Designing a nanobody against ribosomal protein eL20

How does a binder grip a surface where oily and charged groups sit side by side? This site on large ribosomal subunit protein eL20, from an unclassified Candidatus Bathyarchaeota archaeon, combines a helix bearing leucines and an arginine with a strand rich in glutamates. Covering hydrocarbon is favorable, but covering a charge is costly unless a partner replaces the lost water. All structures and effects on binding here are computed predictions, not measurements.

The target sequence is MESSGSPSPRGGELSEVKLYRIKGEIRKPQLLEPMRFEKEIPATRLRDALEKIYCDLGSRHRAKRFQIKILEVEEIERGENL

The starting nanobody is QVQLQESGGGSVQPGGSLTLSCAASGYSLSIYSMGWFRQAPGKENEGVAAILLDGTFTTYADSVKGRFTISRDNAKDTVYLRMNSLKPEDTAIYYCASGNTTLLRRGKWSYWGQGTQVTVSS

Here is the predicted structure of the unmutated complex.
Amino acid sequence: MESSGSPSPRGGELSEVKLYRIKGEIRKPQLLEPMRFEKEIPATRLRDALEKIYCDLGSRHRAKRFQIKILEVEEIERGENL
Amino acid sequence: QVQLQESGGGSVQPGGSLTLSCAASGYSLSIYSMGWFRQAPGKENEGVAAILLDGTFTTYADSVKGRFTISRDNAKDTVYLRMNSLKPEDTAIYYCASGNTTLLRRGKWSYWGQGTQVTVSS
């Protein structure tokens, strides 16, 4: 049973940090085949999770944003011991 | 306070076209992925299409690929489902949804519209 707890006030209090599973590919001309990735990123908003992915892949693999293809996004439920 | 409202449903003959709209109020659509789901009488709810928050990724159920197109206009806080080459099997109540996912699974979507009926019959 998921318990997301109390609803957070929109725009008035801290937003809950969520876990996002993001799958995709890095597609570069120099790669024989696309490099697949799957990462779980903590963030308060999906946009922030995507930005972290772009920054990480840009730094780690020197991938430009247009070379990174997001193929699946899912908010993952975090377990809660209550 | 957060609401999604579908429109554009109706009756058409097989082979016809319809475009559904879903307008949001109480929040900006630009921060969520959007999806369309449908439920036919006696059938399970089925994911139809989804689009990422910035429009750069779309996915479709196999049953509608090539016939349906999902799109979004974030300036108008609206998402669309253009349905071409409609078949009797497409008859259903169509629901708009928003969430932090692109999966075509009902349980992963947070906010839902009221639904709009699409009927395809001769």
């Amino acid at each position: 049973m998921e318990s997301s707890g109390s609803p957070s006030p929109r725009g008035g209090e801290l937003s809950e940090v969520k876990l996002y599973r993001i799958k995709g590919e890095i597609r570069k001309p120099q790669l024989l085949e696309p490099m697949r990735f799957e990462k779980e990123i903590p963030a308060t908003r999906l946009r922030d999770a995507l930005e972290k992915i772009y920054c990480d892949l840009g730094s780690r693999h020197r991938a430009k944003r247009f070379q990174i293809k997001i193929l699946e996004v899912e908010e993952i439920e975090r377990g809660e011991n209550l | 306070q957060v609401q999604l409202q579908e429109s554009g449903g109706g009756s058409v003959q097989p082979g016809g076209s319809l475009t559904l709209s879903c307008a949001a109020s109480g929040y900006s659509l630009s921060i969520y992925s959007m999806g369309w789901f449908r439920q036919a009488p006696g059938k399970e709810n089925e994911g139809v299409a989804a689009i990422l928050l910035d429009g750069t990724f779309t996915t479709y159920a196999d049953s509608v690929k090539g016939r349906f197109t999902i799109s979004r206009d974030n300036a108008k806080d609206t998402v669309y489902l253009r349905m071409n080459s409609l078949k009797p099997e497409d008859t259903a109540i169509y629901y708009c949804a928003s969430g932090n996912t692109t999966l075509l699974r009902r349980g992963k979507w947070s906010y839902w519209g009221q639904g709009t009926q699409v009927t395809v019959s001769s």

Numbering runs sequentially along each chain, not by an antibody scheme. The nanobody's CDR1 and CDR2 loops meet the target helix around Arg47, CDR2 also reaches target Ile70 and Leu71, and CDR3 follows the strand through target Glu75. Each variant makes paired swaps in the current lead, initially the starting nanobody.

We begin with F57L and T101Q. In CDR2, Phe57 rests on target Ile70 and Leu71, while in CDR3, Thr101 hydrogen-bonds to the backbone of target Val73. The pair is predicted to stabilize the complex and becomes the current lead. Leu57 keeps the same partners, and Gln101 lies against target Glu74. Better packing may outweigh the several contacts lost, but neither swap can be credited alone.

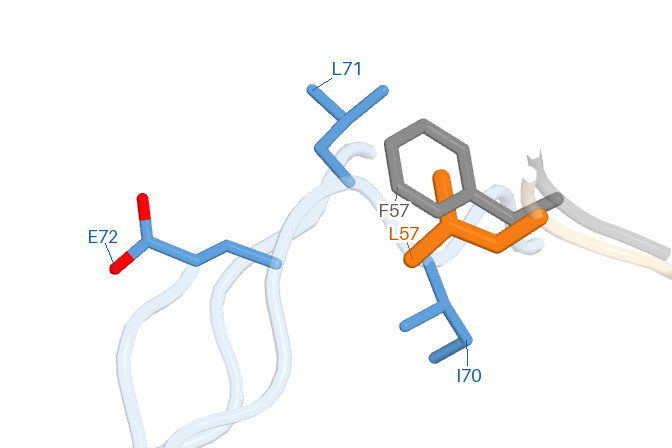
F57L beside target Ile70, Leu71 and Glu72, with the old side chain gray, the new one orange and target residues blue. Only one of the repeated predictions is pictured each time, with dashes for its possible hydrogen bonds; the text goes by what most predictions agree on, which may be fewer bonds.

L57G and N100V alter both loops again. Leu57 covers target Ile70 and Leu71; Asn100 touches target Tyr20, Leu46 and Glu75, hydrogen-bonding to the glutamate. By the model, this variant is far less likely to bind. No reliable pose emerges, but glycine has no side chain to pack and valine's cannot hydrogen-bond, so either could be responsible.

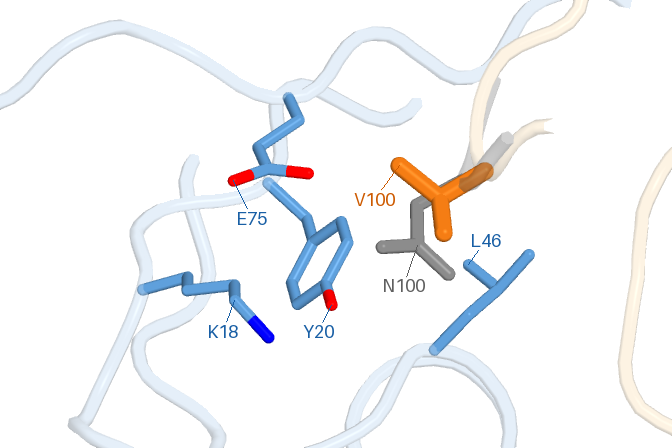
N100V with target Lys18, Tyr20, Leu46 and Glu75.

N100K and L103K put lysines in CDR3, replacing Asn100, the partner of target Glu75, and Leu103, which lies across target Glu72 and Glu74. The predicted result is a strongly destabilized complex. The model cannot place the binder with confidence, which suggests that positive charge near glutamates is no substitute for fit.

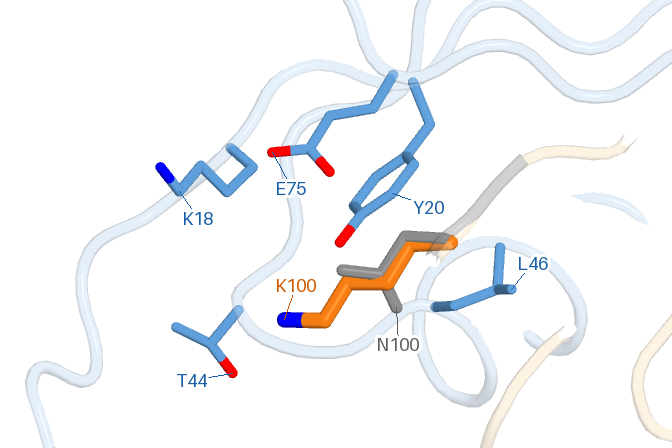
N100K with target Lys18, Tyr20, Thr44, Leu46 and Glu75.

Next come L52W and R106Y. CDR2's Leu52 sits against target Leu50 and Val73, whereas CDR3's Arg106 has no lasting contact. Binding becomes much less likely, by the model. Without a trustworthy pose, we can only suspect that tryptophan is too bulky for the leucine's place.

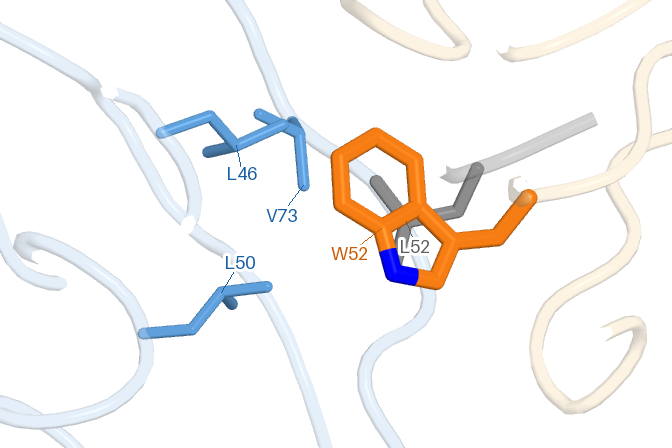
L52W with target Leu46, Leu50 and Val73.

L53Q and K108S replace CDR2's Leu53, nestled among target Leu46, Arg47 and Leu50, and CDR3's Lys108, which touches target Glu77. Together they are predicted to destabilize the complex greatly. The pose is again uncertain; a polar amide may suit the helix's oily face poorly, and serine has little reach.

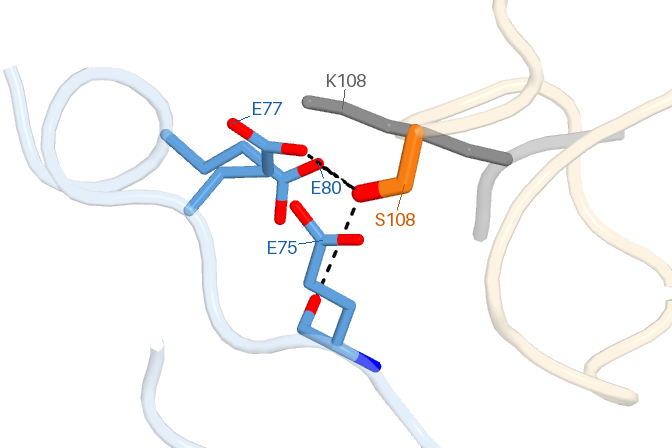
K108S with target Glu75, Glu77 and Glu80.

In CDR1, L29I and I31D change residues that have no steady hold on the target. The model finds this variant more likely to bind, and it becomes the current lead. Ile29 still makes no steady contact, but Asp31 forms a salt bridge with target Arg47. That pairing is the likeliest explanation, though an indirect effect of Ile29 remains possible.

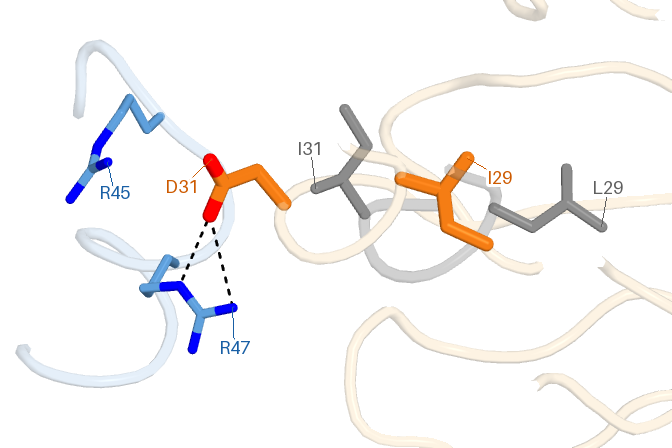
I31D and L29I with target Arg45 and Arg47.

L53D and L57F act on the CDR2 leucines covering the target's helix and its Ile70 and Leu71, respectively. They are predicted to destabilize the complex, so the current lead stays. Phe57 keeps those partners. Asp53 pairs with target Arg47 but gives up Leu50, while binder Ser30 and Asp31 lose their bonds to the arginine. The new salt bridge apparently just displaces an existing one, at a cost in packing.

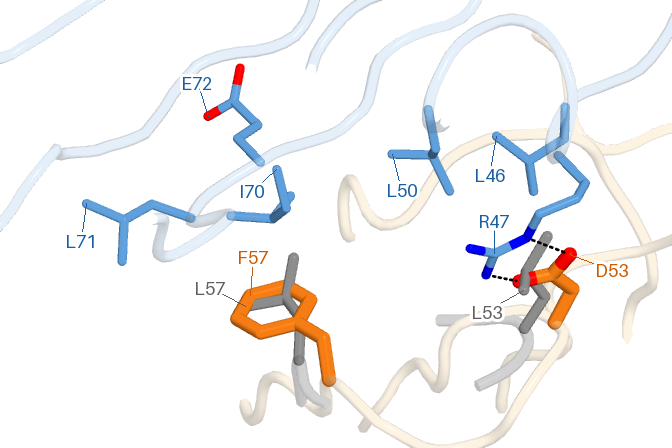
L53D and L57F with target Leu46, Arg47, Leu50, Ile70, Leu71 and Glu72.

T56S and N100H change CDR2's Thr56, which has no regular partner, and Asn100, which touches target Tyr20 and bonds to Glu75. This variant is less likely to bind, by the model. Ser56 gains a backbone hydrogen bond to target Lys69, and His100 contacts target Tyr20 and Leu46. Losing the bond to Glu75 probably matters more.

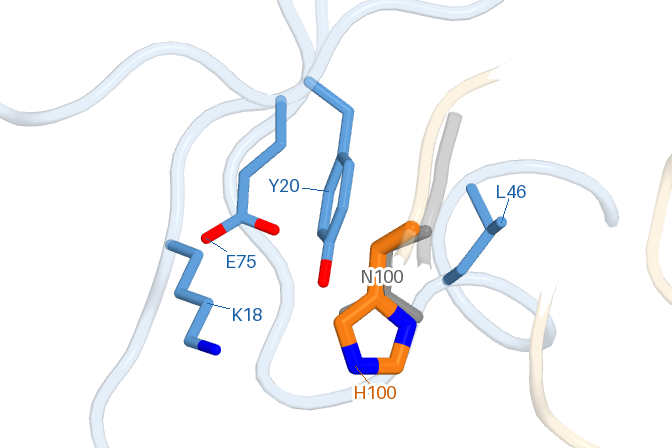
N100H with target Lys18, Tyr20, Leu46 and Glu75.

N100V returns alongside R105H, so the swaps fall on Asn100, bonded to target Glu75, and CDR3's Arg105, salt-bridged to target Glu74. A large destabilization is predicted. Val100 fits against target Tyr20, Leu46 and Glu75 without a hydrogen bond, and His105 disengages. Binder Arg106 takes over the salt bridge, seemingly without making up for those losses.

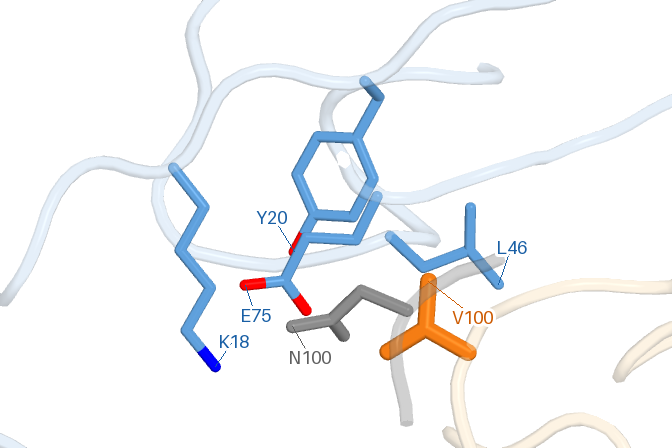
N100V with target Lys18, Tyr20, Leu46 and Glu75.

L57G now accompanies S110A. Leu57 lies on target Ile70 and Leu71, while CDR3's Ser110 has no consistent contact. The model rates this variant far less likely to bind. Gly57 only grazes Ile70, Ala110 stays unengaged, and the binder shifts position. Both glycine variants fare badly, suggesting that this patch needs a hydrophobic side chain over it.

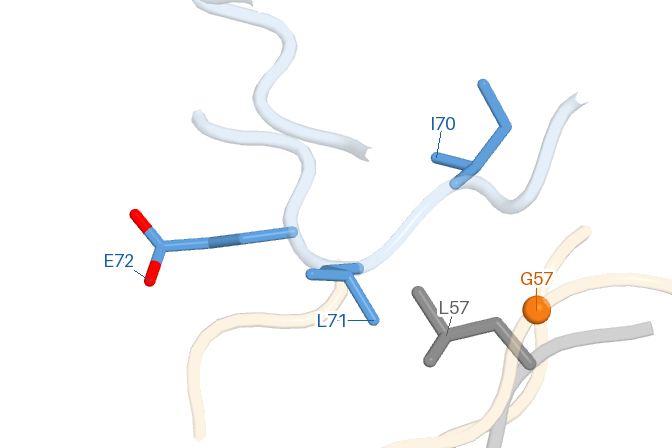
L57G with target Ile70, Leu71 and Glu72.

D31S and Q101T replace Asp31, the partner of target Arg47, and Gln101, which leans on target Glu74. The complex is predicted to be much less stable. Ser31 makes no steady contact. Thr101 regains its bond to the target Val73 backbone, binder Asn100 recovers a backbone bond to target Glu75, and binder Lys108 moves from target Glu77 to Glu74. The missing Arg47 salt bridge is a plausible cause, but the CDR3 rearrangement may contribute.

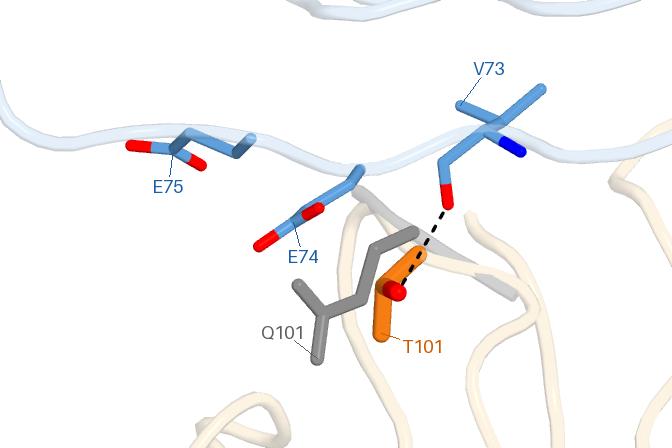
Q101T with target Val73, Glu74 and Glu75.

R105K and K108H involve Arg105, paired with target Glu74, and Lys108, which now touches target Glu75 and forms a salt bridge with Glu77. Predicted stability is essentially unchanged, and the current lead is kept. Lys105 preserves the Glu74 salt bridge, while His108 touches only Glu75. Either positive side chain seems adequate at 105, and the Glu77 bridge looks dispensable.

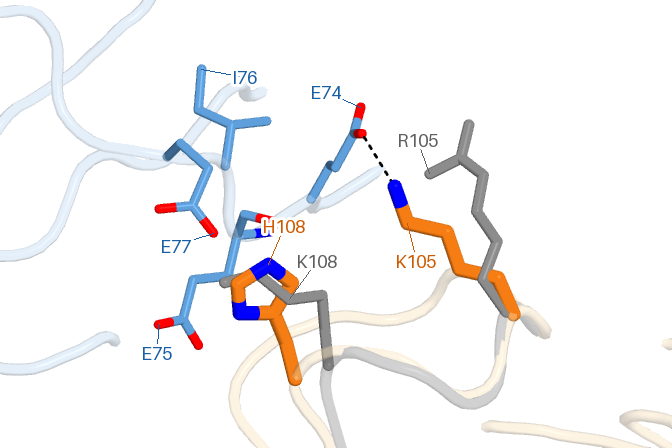
K108H and R105K with target Glu74, Glu75, Ile76 and Glu77.

With N100Q and S110D, the residues replaced are Asn100, on target Tyr20 and Glu75, and the unengaged Ser110. The model expects them to destabilize the complex. The longer Gln100 bonds to the backbone of target Leu46 instead of to Glu75, and Asp110 brings negative charge near that glutamate. Both the lost bond and the repulsion could hurt.

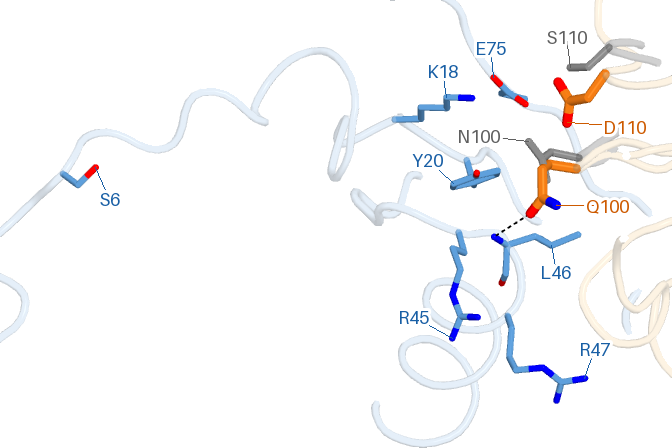
N100Q and S110D with target Ser6, Lys18, Tyr20, Arg45, Leu46, Arg47 and Glu75.

L53I and K108V put branched hydrocarbons in place of Leu53, on the target helix, and Lys108, on target Glu75 and Glu77. Binding is less likely, by the model. Ile53 retains the leucine's partners, but Val108 scarcely reaches either glutamate. Since histidine appeared acceptable at 108, lost packing there or isoleucine's different shape may matter more than lost charge.

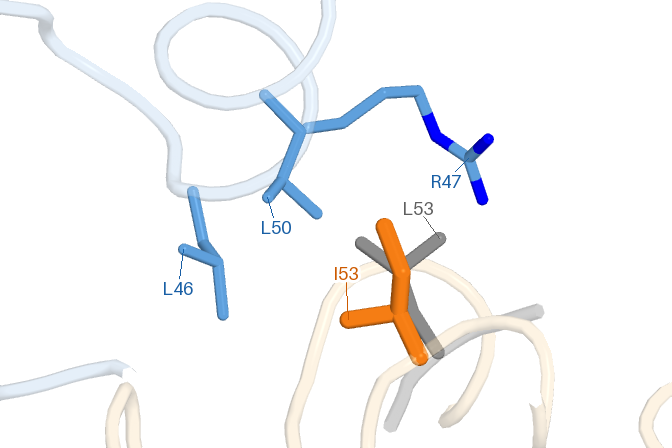
L53I with target Leu46, Arg47 and Leu50.

Y32R and Q101N replace CDR1's Tyr32, which hydrogen-bonds to target Glu13, and Gln101, beside target Glu74. A less stable complex is predicted. Arg32 loses that bond and lands near target Lys18, where like charges probably repel. Asn101 still touches Glu74, although binder Lys108 lets go of target Glu77.

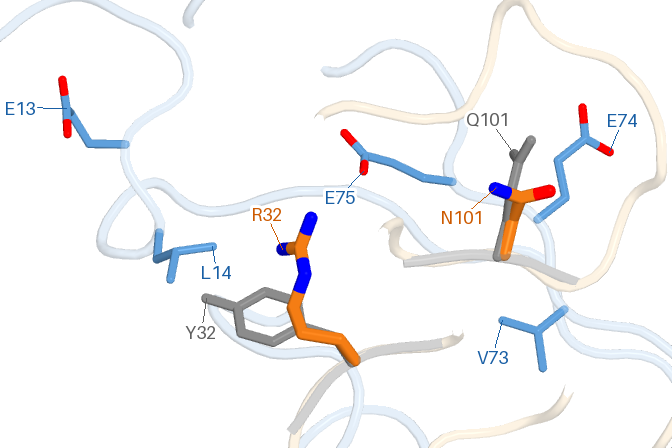
Q101N and Y32R with target Glu13, Leu14, Val73, Glu74 and Glu75.

Y32N and L53F exchange Tyr32, bonded to target Glu13, and Leu53, set against target Leu46, Arg47 and Leu50. This pair is predicted to destabilize the complex. Asn32 seems too short to reach Glu13. Phe53 keeps the helix contacts, but binder Leu52 loses target Leu50 and Val73, perhaps crowded out by the ring.

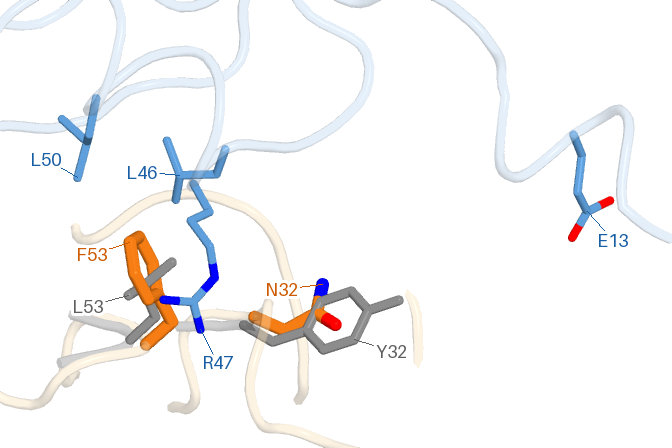
L53F and Y32N with target Glu13, Leu46, Arg47 and Leu50.

The best design overall carries L29I, I31D, F57L and T101Q. By the model it is far more likely to bind than the starting nanobody, though confidence in its interface is only moderate.

Its sequence is QVQLQESGGGSVQPGGSLTLSCAASGYSISDYSMGWFRQAPGKENEGVAAILLDGTLTTYADSVKGRFTISRDNAKDTVYLRMNSLKPEDTAIYYCASGNQTLLRRGKWSYWGQGTQVTVSS

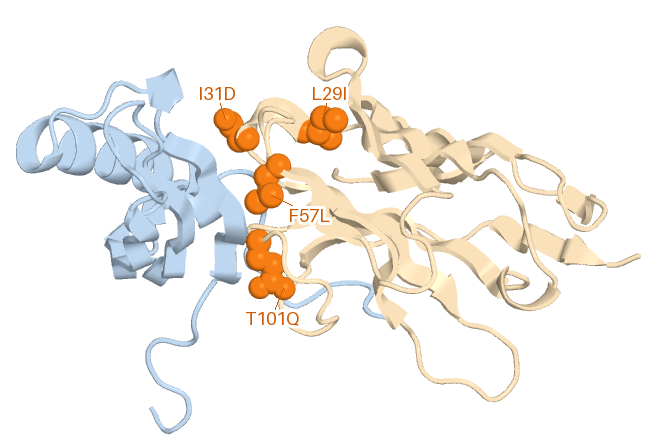
The final complex, with the target pale blue, the binder pale orange and side chains that differ from the start as orange spheres.

What does this target want? With the caution that every swap came paired, the predictions favor leucines at binder positions 52, 53 and 57, covering target Leu46, Leu50, Ile70, Leu71 and Val73. At the edge of that patch, they favor Asp31 facing target Arg47 and Tyr32 reaching target Glu13. In CDR3 they favor Asn100 bonded to target Glu75, and Gln101, Leu103 and a positive residue at 105 around target Glu74, with lysine or histidine at 108. Binder Thr102, never varied, hydrogen-bonds to the backbone of target Val73.

The predictions argue against extra bulk at 52 or 53, polar groups at 53, glycine at 57, any tested replacement for Asn100, and placing a charge beside a like charge on the target.